The target is an archaeal Roadblock/LAMTOR2 domain-containing protein.

Target sequence: MQFGSDLGITNDDIEKISPQITFITSNADIEAIALVSQEGYQIAFSALPQYQVDGDQFCGLASALLMTGRSTIQTLFQEDLSEIIVRAQDGYIVITNAGRLVIVCAGTEIDTLMKTVKVTRIAAKNLFKIFEGR

Starting antibody Fv, with heavy (HC) and light (LC) chains each numbered sequentially: VH: EVQLVESGGGLVQPGGSLRLSCAASGFDISFYDIHWVRQAPGKGLEWVARIITQLDETNYADSVKGRFTISADTSKNTAYLQMNSLRAEDTAVYYCARLDATDLPGGFDYWGQGTLVTVSS VL: DIQMTQSPSSLSASVGDRVTITCRASQDISSYLAWYQQKPGKAPKLLIYSASTLQSGVPSRFSGSGSGTDFTLTISSLQPEDFATYYCQQNYSTSATFGQGTKVEIK

A model of the two together, with the target as the first chain:
Amino acid sequence: MQFGSDLGITNDDIEKISPQITFITSNADIEAIALVSQEGYQIAFSALPQYQVDGDQFCGLASALLMTGRSTIQTLFQEDLSEIIVRAQDGYIVITNAGRLVIVCAGTEIDTLMKTVKVTRIAAKNLFKIFEGR
Amino acid sequence: EVQLVESGGGLVQPGGSLRLSCAASGFDISFYDIHWVRQAPGKGLEWVARIITQLDETNYADSVKGRFTISADTSKNTAYLQMNSLRAEDTAVYYCARLDATDLPGGFDYWGQGTLVTVSS
Amino acid sequence: DIQMTQSPSSLSASVGDRVTITCRASQDISSYLAWYQQKPGKAPKLLIYSASTLQSGVPSRFSGSGSGTDFTLTISSLQPEDFATYYCQQNYSTSATFGQGTKVEIK
Repeated sequence: MQFGSDLGITNDDIEKISPQITFITSNADIEAIALVSQEGYQIAFSALPQYQVDGDQFCGLASALLMTGRSTIQTLFQEDLSEIIVRAQDGYIVITNAGRLVIVCAGTEIDTLMKTVKVTRIAAKNLFKIFEGR
Repeated sequence: EVQLVESGGGLVQPGGSLRLSCAASGFDISFYDIHWVRQAPGKGLEWVARIITQLDETNYADSVKGRFTISADTSKNTAYLQMNSLRAEDTAVYYCARLDATDLPGGFDYWGQGTLVTVSS
Repeated sequence: DIQMTQSPSSLSASVGDRVTITCRASQDISSYLAWYQQKPGKAPKLLIYSASTLQSGVPSRFSGSGSGTDFTLTISSLQPEDFATYYCQQNYSTSATFGQGTKVEIK
């Protein structure tokens, strides 16, 4: 997984982030994962080789959802966005606020959605702790 | 430097018990799947068990299910394989390995040196 | 458990030969396939993960291909240090089953 260099992500940051990505990908049945900035810019992307979407398209779609979802929650509740779940009959996307960054996961087996949510929430909590005070 | 070191192998009689240790350094085992893989003398690799401590989840090969228990102590950064009701066919070198899947999907990027378990009367 | 079948079980080759090893899964495993090299008395070494992605530090003469059920490891020009046993391994399911191995020997 390549990390974008123009968003202030250092090599030390990557060493702390990479174990959380491994935790998600090892324990969630997903086709793609991305990390985006709070502004929606792509930091990192990985997908199964057969998954037919590129990182720019994936992150662009996720960014649009993120911006709308954050605005909605701030307008209605004056709170930070926690997560967005969009599900179809045979697919889903989970967007989870992890503080320094936002985690985006996509899967095609709807029965796996709740485990993906659980695993992503654990990783987000860990990342909040890792980057606290920064 | 990432490192895994197995210990606790030895000679044991059939029906006996043994506990293997996998001491990790250079990374935190709580964020990785830890696997045990064994290799009987002159034979191929056989997957045995896995643990992921963040989810408190374990999985076992059918050949060892009910007899072996994988566990971990994250405060000691160490995984364990408790082997009970040992049989001659359990004779093998036992490796521990970590799964790295930063890129989907991953592989076992670090392995220990192995520890020999011999089950013989 | 997902069964992994390698072919051939052994082969003899000369330095400079192109070597091809195949691995077949008992069900579709997408690209959840890794290849390992093992020399006598040593732990296995990861060569390829995600069916086709070369592990850091592995020479470019190694390559992997395939998806679904049929996978191939290729060594484009065999070197003296490549005489070893090779294993495929799936990590699609919670079990991480291995193929039976392919021994590559000097001719």

Every structure and outcome here comes from computing and comparing predicted interfaces, not from measurement.

Is HC p.Ile52Phe with HC p.Asp100Pro an improvement over the starting design, our baseline?

Prediction: No, it is a large setback. In the baseline, Ile52 in CDR-H2 rests against target Asn27, and Asp100 in CDR-H3 hydrogen-bonds to target Thr22. Phenylalanine adds bulk and proline cannot make that side-chain bond. Either could matter, but the variant cannot be placed reliably on the target.

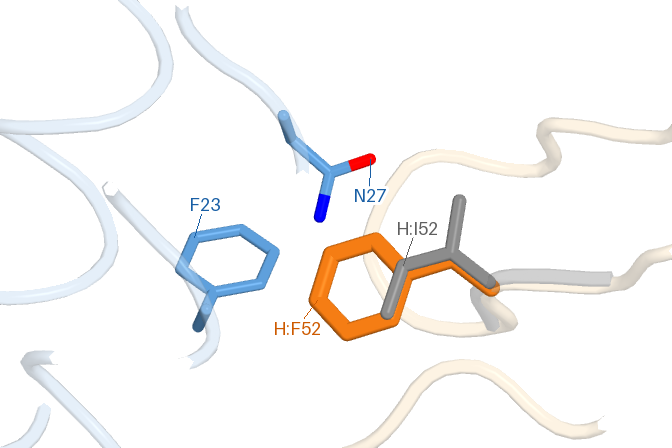
HC p.Ile52Phe overlaid on the baseline pose, with the old side chain gray, the new one orange, and target Phe23 and Asn27 blue. The close-ups each come from a single predicted structure, whose polar contacts are dashed; the text counts only contacts that most of the models share.

Can we make HC p.Phe31Tyr and HC p.Asp103Arg without losing predicted binding?

Prediction: No, binding is expected to drop sharply. Phe31 in CDR-H1 lies against target Pro19, Gln20 and Asn126, while Asp103 in CDR-H3 hydrogen-bonds to the backbone of target Met1. With no trustworthy pose, we cannot tell whether the added hydroxyl or the reversed charge is responsible.

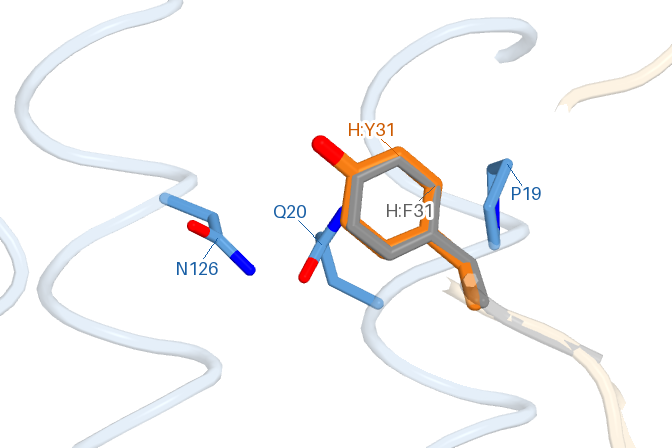
HC p.Phe31Tyr beside target Pro19, Gln20 and Asn126.

What is your verdict on HC p.Glu57Phe with HC p.Ala101Lys: a help, a hindrance, or neither?

Prediction: A major hindrance. Glu57 in CDR-H2 gives up its salt bridge to target Lys115. Ala101 in CDR-H3 sits against target Thr25 and makes a backbone hydrogen bond to it, so a long lysine may not fit. The new contacts remain uncertain.

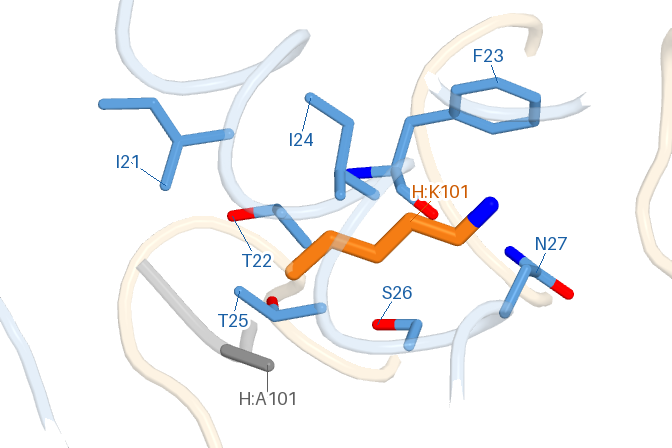
HC p.Ala101Lys overlaid on the baseline pose, beside target Ile21 through Asn27.

Do HC p.Asp103Pro and HC p.Leu104Phe strengthen the modelled hold on the target?

Prediction: Yes, predicted binding is much stronger, and both mutations enter the baseline. Leu104 in CDR-H3 contacts target Thr25, Ile30, Ala32 and Ala47. Phenylalanine keeps these and adds packing with Glu31, Ile33, Ser46 and Leu48, although the backbone hydrogen bond to Ser46 goes. The broader ring plausibly fills this patch of helix, strand and loop better.

HC Pro103 only grazes target Met1 and Ser46 but may stiffen the loop, so neither mutation earns sole credit. Elsewhere, HC Gln54 gains a hydrogen bond to target Asn126, and HC Arg50 no longer sits near the like charge of target Lys115.

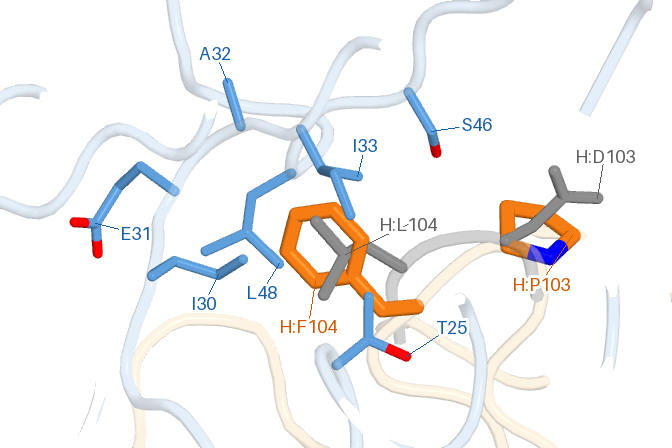
HC p.Leu104Phe and p.Asp103Pro with target Thr25, Ile30 through Ile33, Ser46 and Leu48.

Is complex formation favored or disfavored by HC p.Ile52Leu with HC p.Phe104Tyr?

Prediction: Strongly disfavored. HC Ile52 now contacts target Phe23, and leucine changes its branching. Tyrosine brings a hydroxyl into the largely nonpolar surroundings of HC Phe104, where burial could be costly, though no dependable pose confirms this.

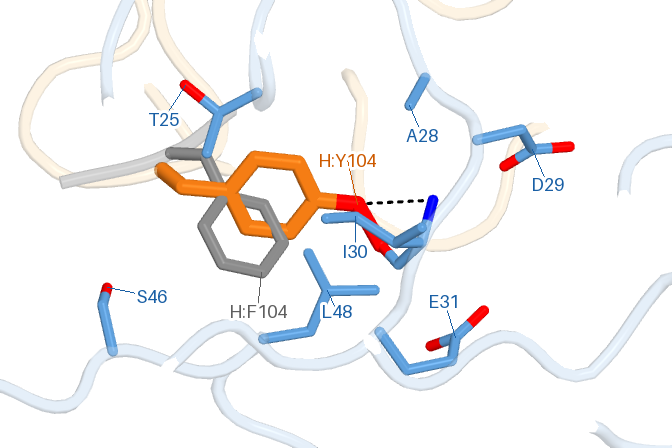
HC p.Phe104Tyr among target Thr25, Ala28 through Glu31, Ser46 and Leu48.

Does HC p.Ile52Val with HC p.Thr102Leu improve on the baseline?

Prediction: No, it is on par, and the baseline stays. HC Val52 contacts target Asn27 instead of Phe23. In CDR-H3, Leu102 keeps contact with target Met1 and trades threonine's hydrogen bonds to target Thr22 for packing against Ser18 and Ile21. Gains and losses may cancel.

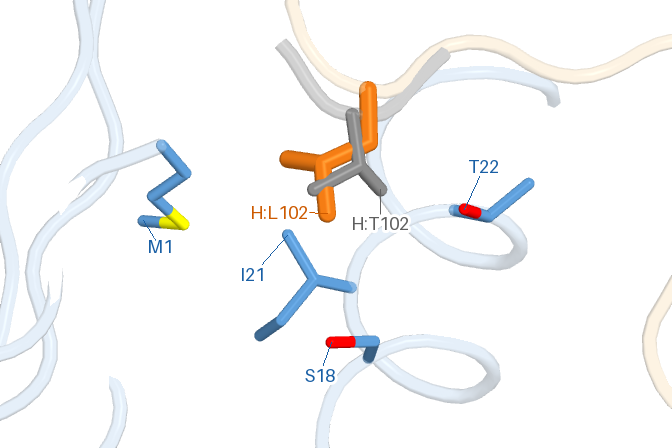
HC p.Thr102Leu with target Met1, Ser18, Ile21 and Thr22.

Can we introduce HC p.Ala101Met and LC p.Tyr32Trp and expect to keep binding?

Prediction: No, computed binding falls steeply. Both mutations enlarge contact residues: HC Ala101 against target Thr25, and Tyr32 in CDR-L1 against target Leu48. Crowding is a reasonable guess, but the variant finds no convincing placement.

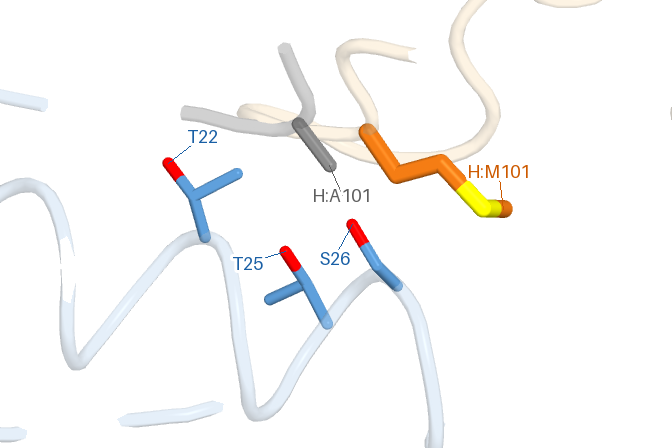
HC p.Ala101Met near target Thr22, Thr25 and Ser26.

Would you call HC p.Leu55Asn with HC p.Glu57Trp a help, a hindrance, or neither?

Prediction: A severe hindrance. Leu55 in CDR-H2 nestles among target Phe23, Asn27, Lys118 and Val119. Polar asparagine probably suits this helical surface poorly, and tryptophan cannot replace the salt bridge to target Lys115. The variant's arrangement is unresolved.

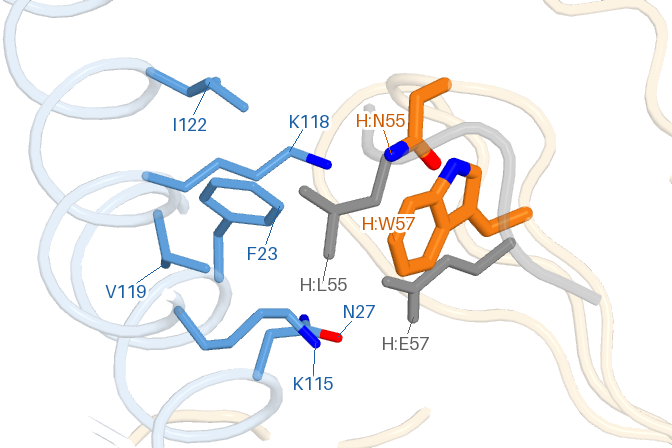
HC p.Leu55Asn and p.Glu57Trp overlaid on the baseline pose, near target Phe23, Asn27, Lys115, Lys118 and Val119.

Do HC p.Leu55Gly and LC p.Tyr92His tighten the modelled grip?

Prediction: No, predicted binding is far weaker. Glycine removes the HC Leu55 side chain altogether, whereas Tyr92 in CDR-L3 merely brushes target Asp29. Lost leucine packing seems the likelier cause, but this step yields no reliable structure.

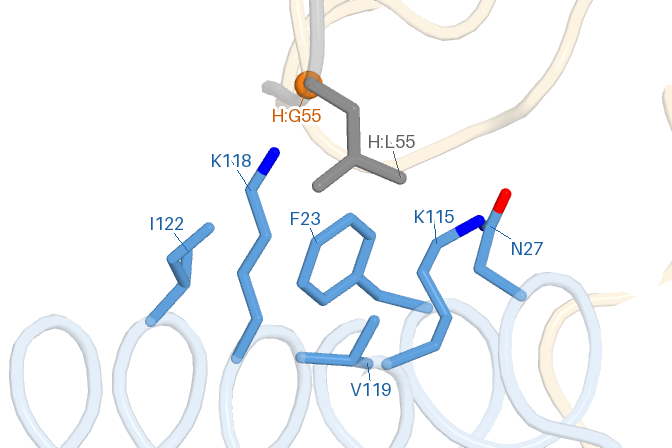
HC p.Leu55Gly overlaid on the baseline pose, near target Phe23, Asn27, Lys118 and Val119.

Do HC p.Glu57Asp and LC p.Tyr32Arg favor or disfavor the complex?

Prediction: They disfavor it heavily. Aspartate keeps the charge but may fall short of target Lys115, while arginine puts a charge where an aromatic ring meets target Leu48. Without a credible pose, both explanations are inferences.

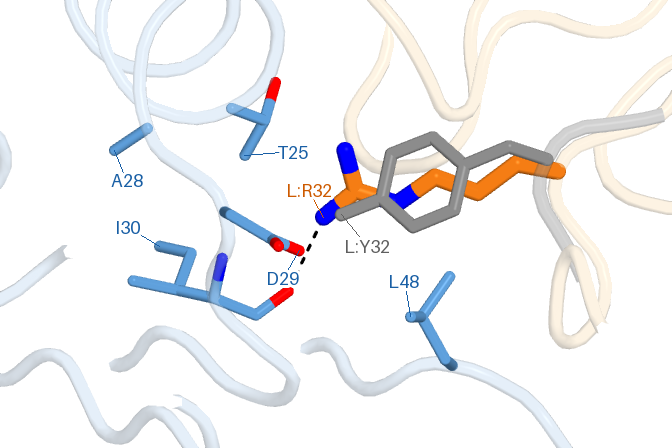
LC p.Tyr32Arg with target Thr25, Ala28, Asp29, Ile30 and Leu48.

Is HC p.Phe104Leu with HC p.Pro105Gly an advance on the baseline?

Prediction: No, it is a setback. HC Leu104 regains the backbone hydrogen bond to target Ser46 but loses packing with Glu31 and Ser46. HC Pro105 leans on target Leu48, which glycine scarcely reaches. Reduced packing and a looser CDR-H3 may both contribute.

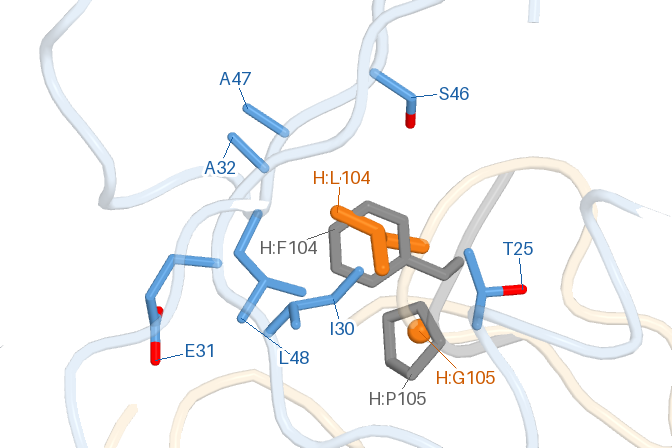
HC p.Phe104Leu and p.Pro105Gly with target Thr25, Ile30 through Ala32, and Ser46 through Leu48.

Can we adopt HC p.Leu55Tyr and HC p.Leu99Ser at no cost to predicted binding?

Prediction: No, a large loss is expected. Tyrosine may be too big for leucine's place by target Phe23 and Val119. Leu99 in CDR-H3 only skims target Thr22 and Ser26, though it could support its own loop. The new contacts cannot be assigned with confidence.

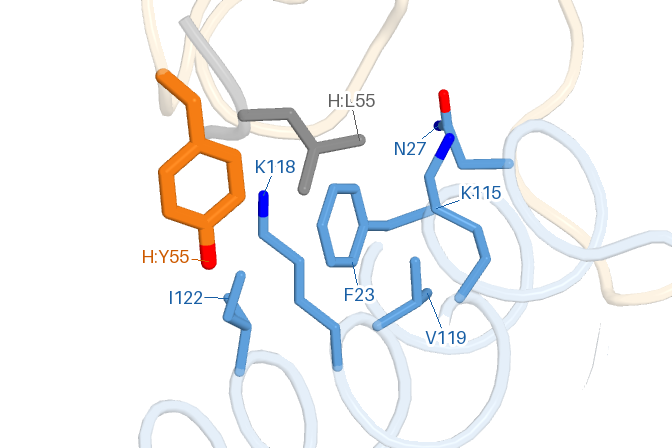
HC p.Leu55Tyr overlaid on the baseline pose, near target Phe23, Asn27, Lys118 and Val119.

Do HC p.Ala101Thr and LC p.Tyr92Trp help, hinder, or do neither?

Prediction: They hinder. HC Thr101 keeps alanine's contacts and adds hydrogen bonds to target Thr22, Thr25 and Ser26. However, HC Phe104 loses target Ile30, and LC Trp92 lacks even tyrosine's faint contact with target Asp29. Extra hydrogen bonds may not repay disturbed packing.

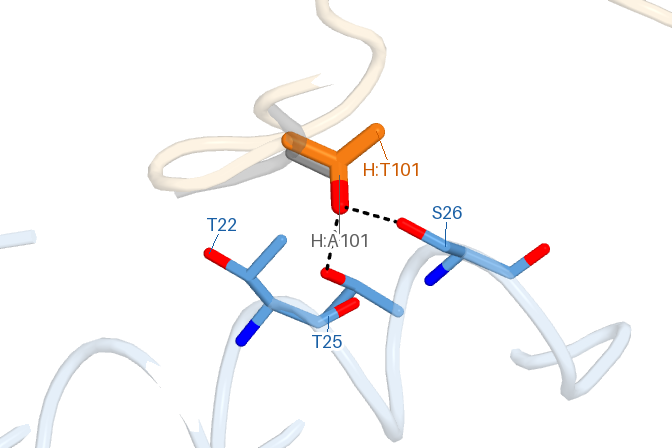
HC p.Ala101Thr beside target Thr22, Thr25 and Ser26.

Do HC p.Phe31Trp and HC p.Asp33Asn strengthen the computed hold on the target?

Prediction: Yes, modelled binding strengthens, and both CDR-H1 mutations join the baseline. HC Trp31 keeps target Pro19 and Gln20, and its larger ring also reaches Phe23, Ile122 and Asn126. HC Asn33 retains the hydrogen bond to target Asn27 without a charge. HC Ile52 shifts from target Phe23 to Asn27, while HC Arg50 and Gln54 lose hydrogen bonds to the target. Wider packing, easier burial of a neutral group, or both could explain the gain.

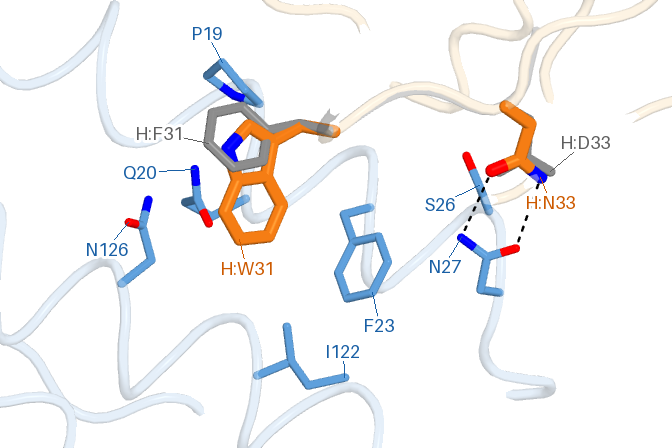
HC p.Phe31Trp and p.Asp33Asn with target Pro19, Gln20, Phe23, Asn27, Ile122 and Asn126.

Is complex formation favored or disfavored by HC p.Pro105Ser with LC p.Tyr32Trp?

Prediction: Disfavored. LC Trp32 still meets target Leu48, but HC Ser105 loses proline's contact there. HC Trp31 also loses target Pro19, and HC Tyr32 and Asp100 lose target Thr22. New contacts from HC Pro103 and Phe104 apparently do not compensate.

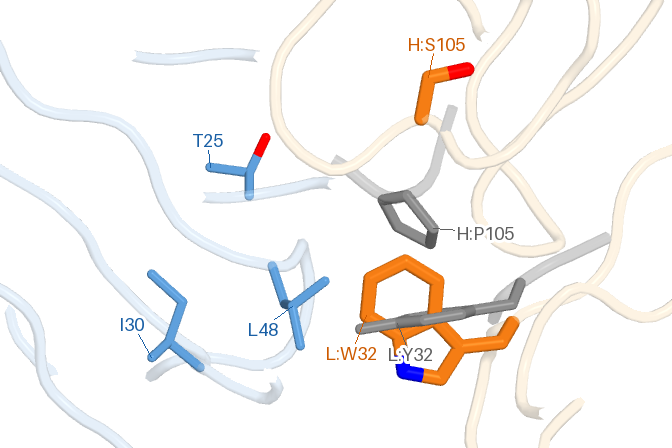
LC p.Tyr32Trp and HC p.Pro105Ser with target Thr25, Ile30 and Leu48.

The best design overall carries HC p.Phe31Trp, p.Asp33Asn, p.Asp103Pro and p.Leu104Phe. Its interface is confidently modelled, and it is predicted to bind far better than the start.

Final sequence: VH: EVQLVESGGGLVQPGGSLRLSCAASGFDISWYNIHWVRQAPGKGLEWVARIITQLDETNYADSVKGRFTISADTSKNTAYLQMNSLRAEDTAVYYCARLDATPFPGGFDYWGQGTLVTVSS VL: DIQMTQSPSSLSASVGDRVTITCRASQDISSYLAWYQQKPGKAPKLLIYSASTLQSGVPSRFSGSGSGTDFTLTISSLQPEDFATYYCQQNYSTSATFGQGTKVEIK

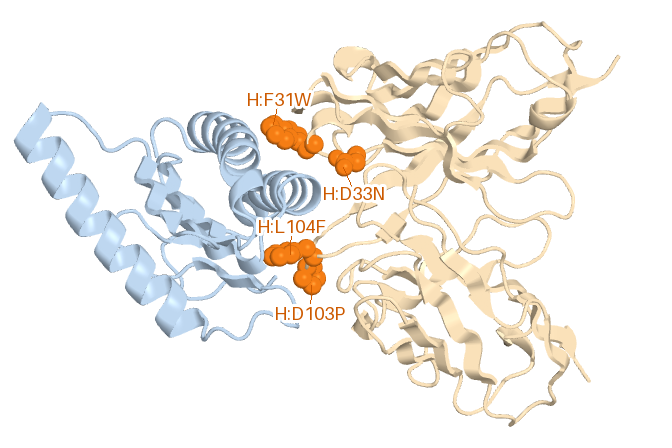
The whole final complex, with the target pale blue, the binder pale orange, and side chains that differ from the start as orange spheres.

So what does this target want from a binder? The predictions favor aromatic anchors: HC Phe104, paired with Pro103, against the patch around target Ile30, Ala32 and Leu48, and HC Trp31, paired with Asn33, across the helical surface at target Phe23 and Ile122. They also favor keeping a medium-sized nonpolar leucine at HC 55, a small alanine at HC 101, and HC Pro105 and LC Tyr32 against target Leu48. Hydrogen bonds to target Thr22, Asn27 and Gln50 complete the site.

The predictions argue against tyrosine at HC 104, larger side chains at HC 101, and replacing HC Leu55 or Pro105. Variants replacing HC Glu57 also fare badly, although its salt bridge is not among the final contacts. Every step pairs two mutations, so each preference at a single position remains an inference.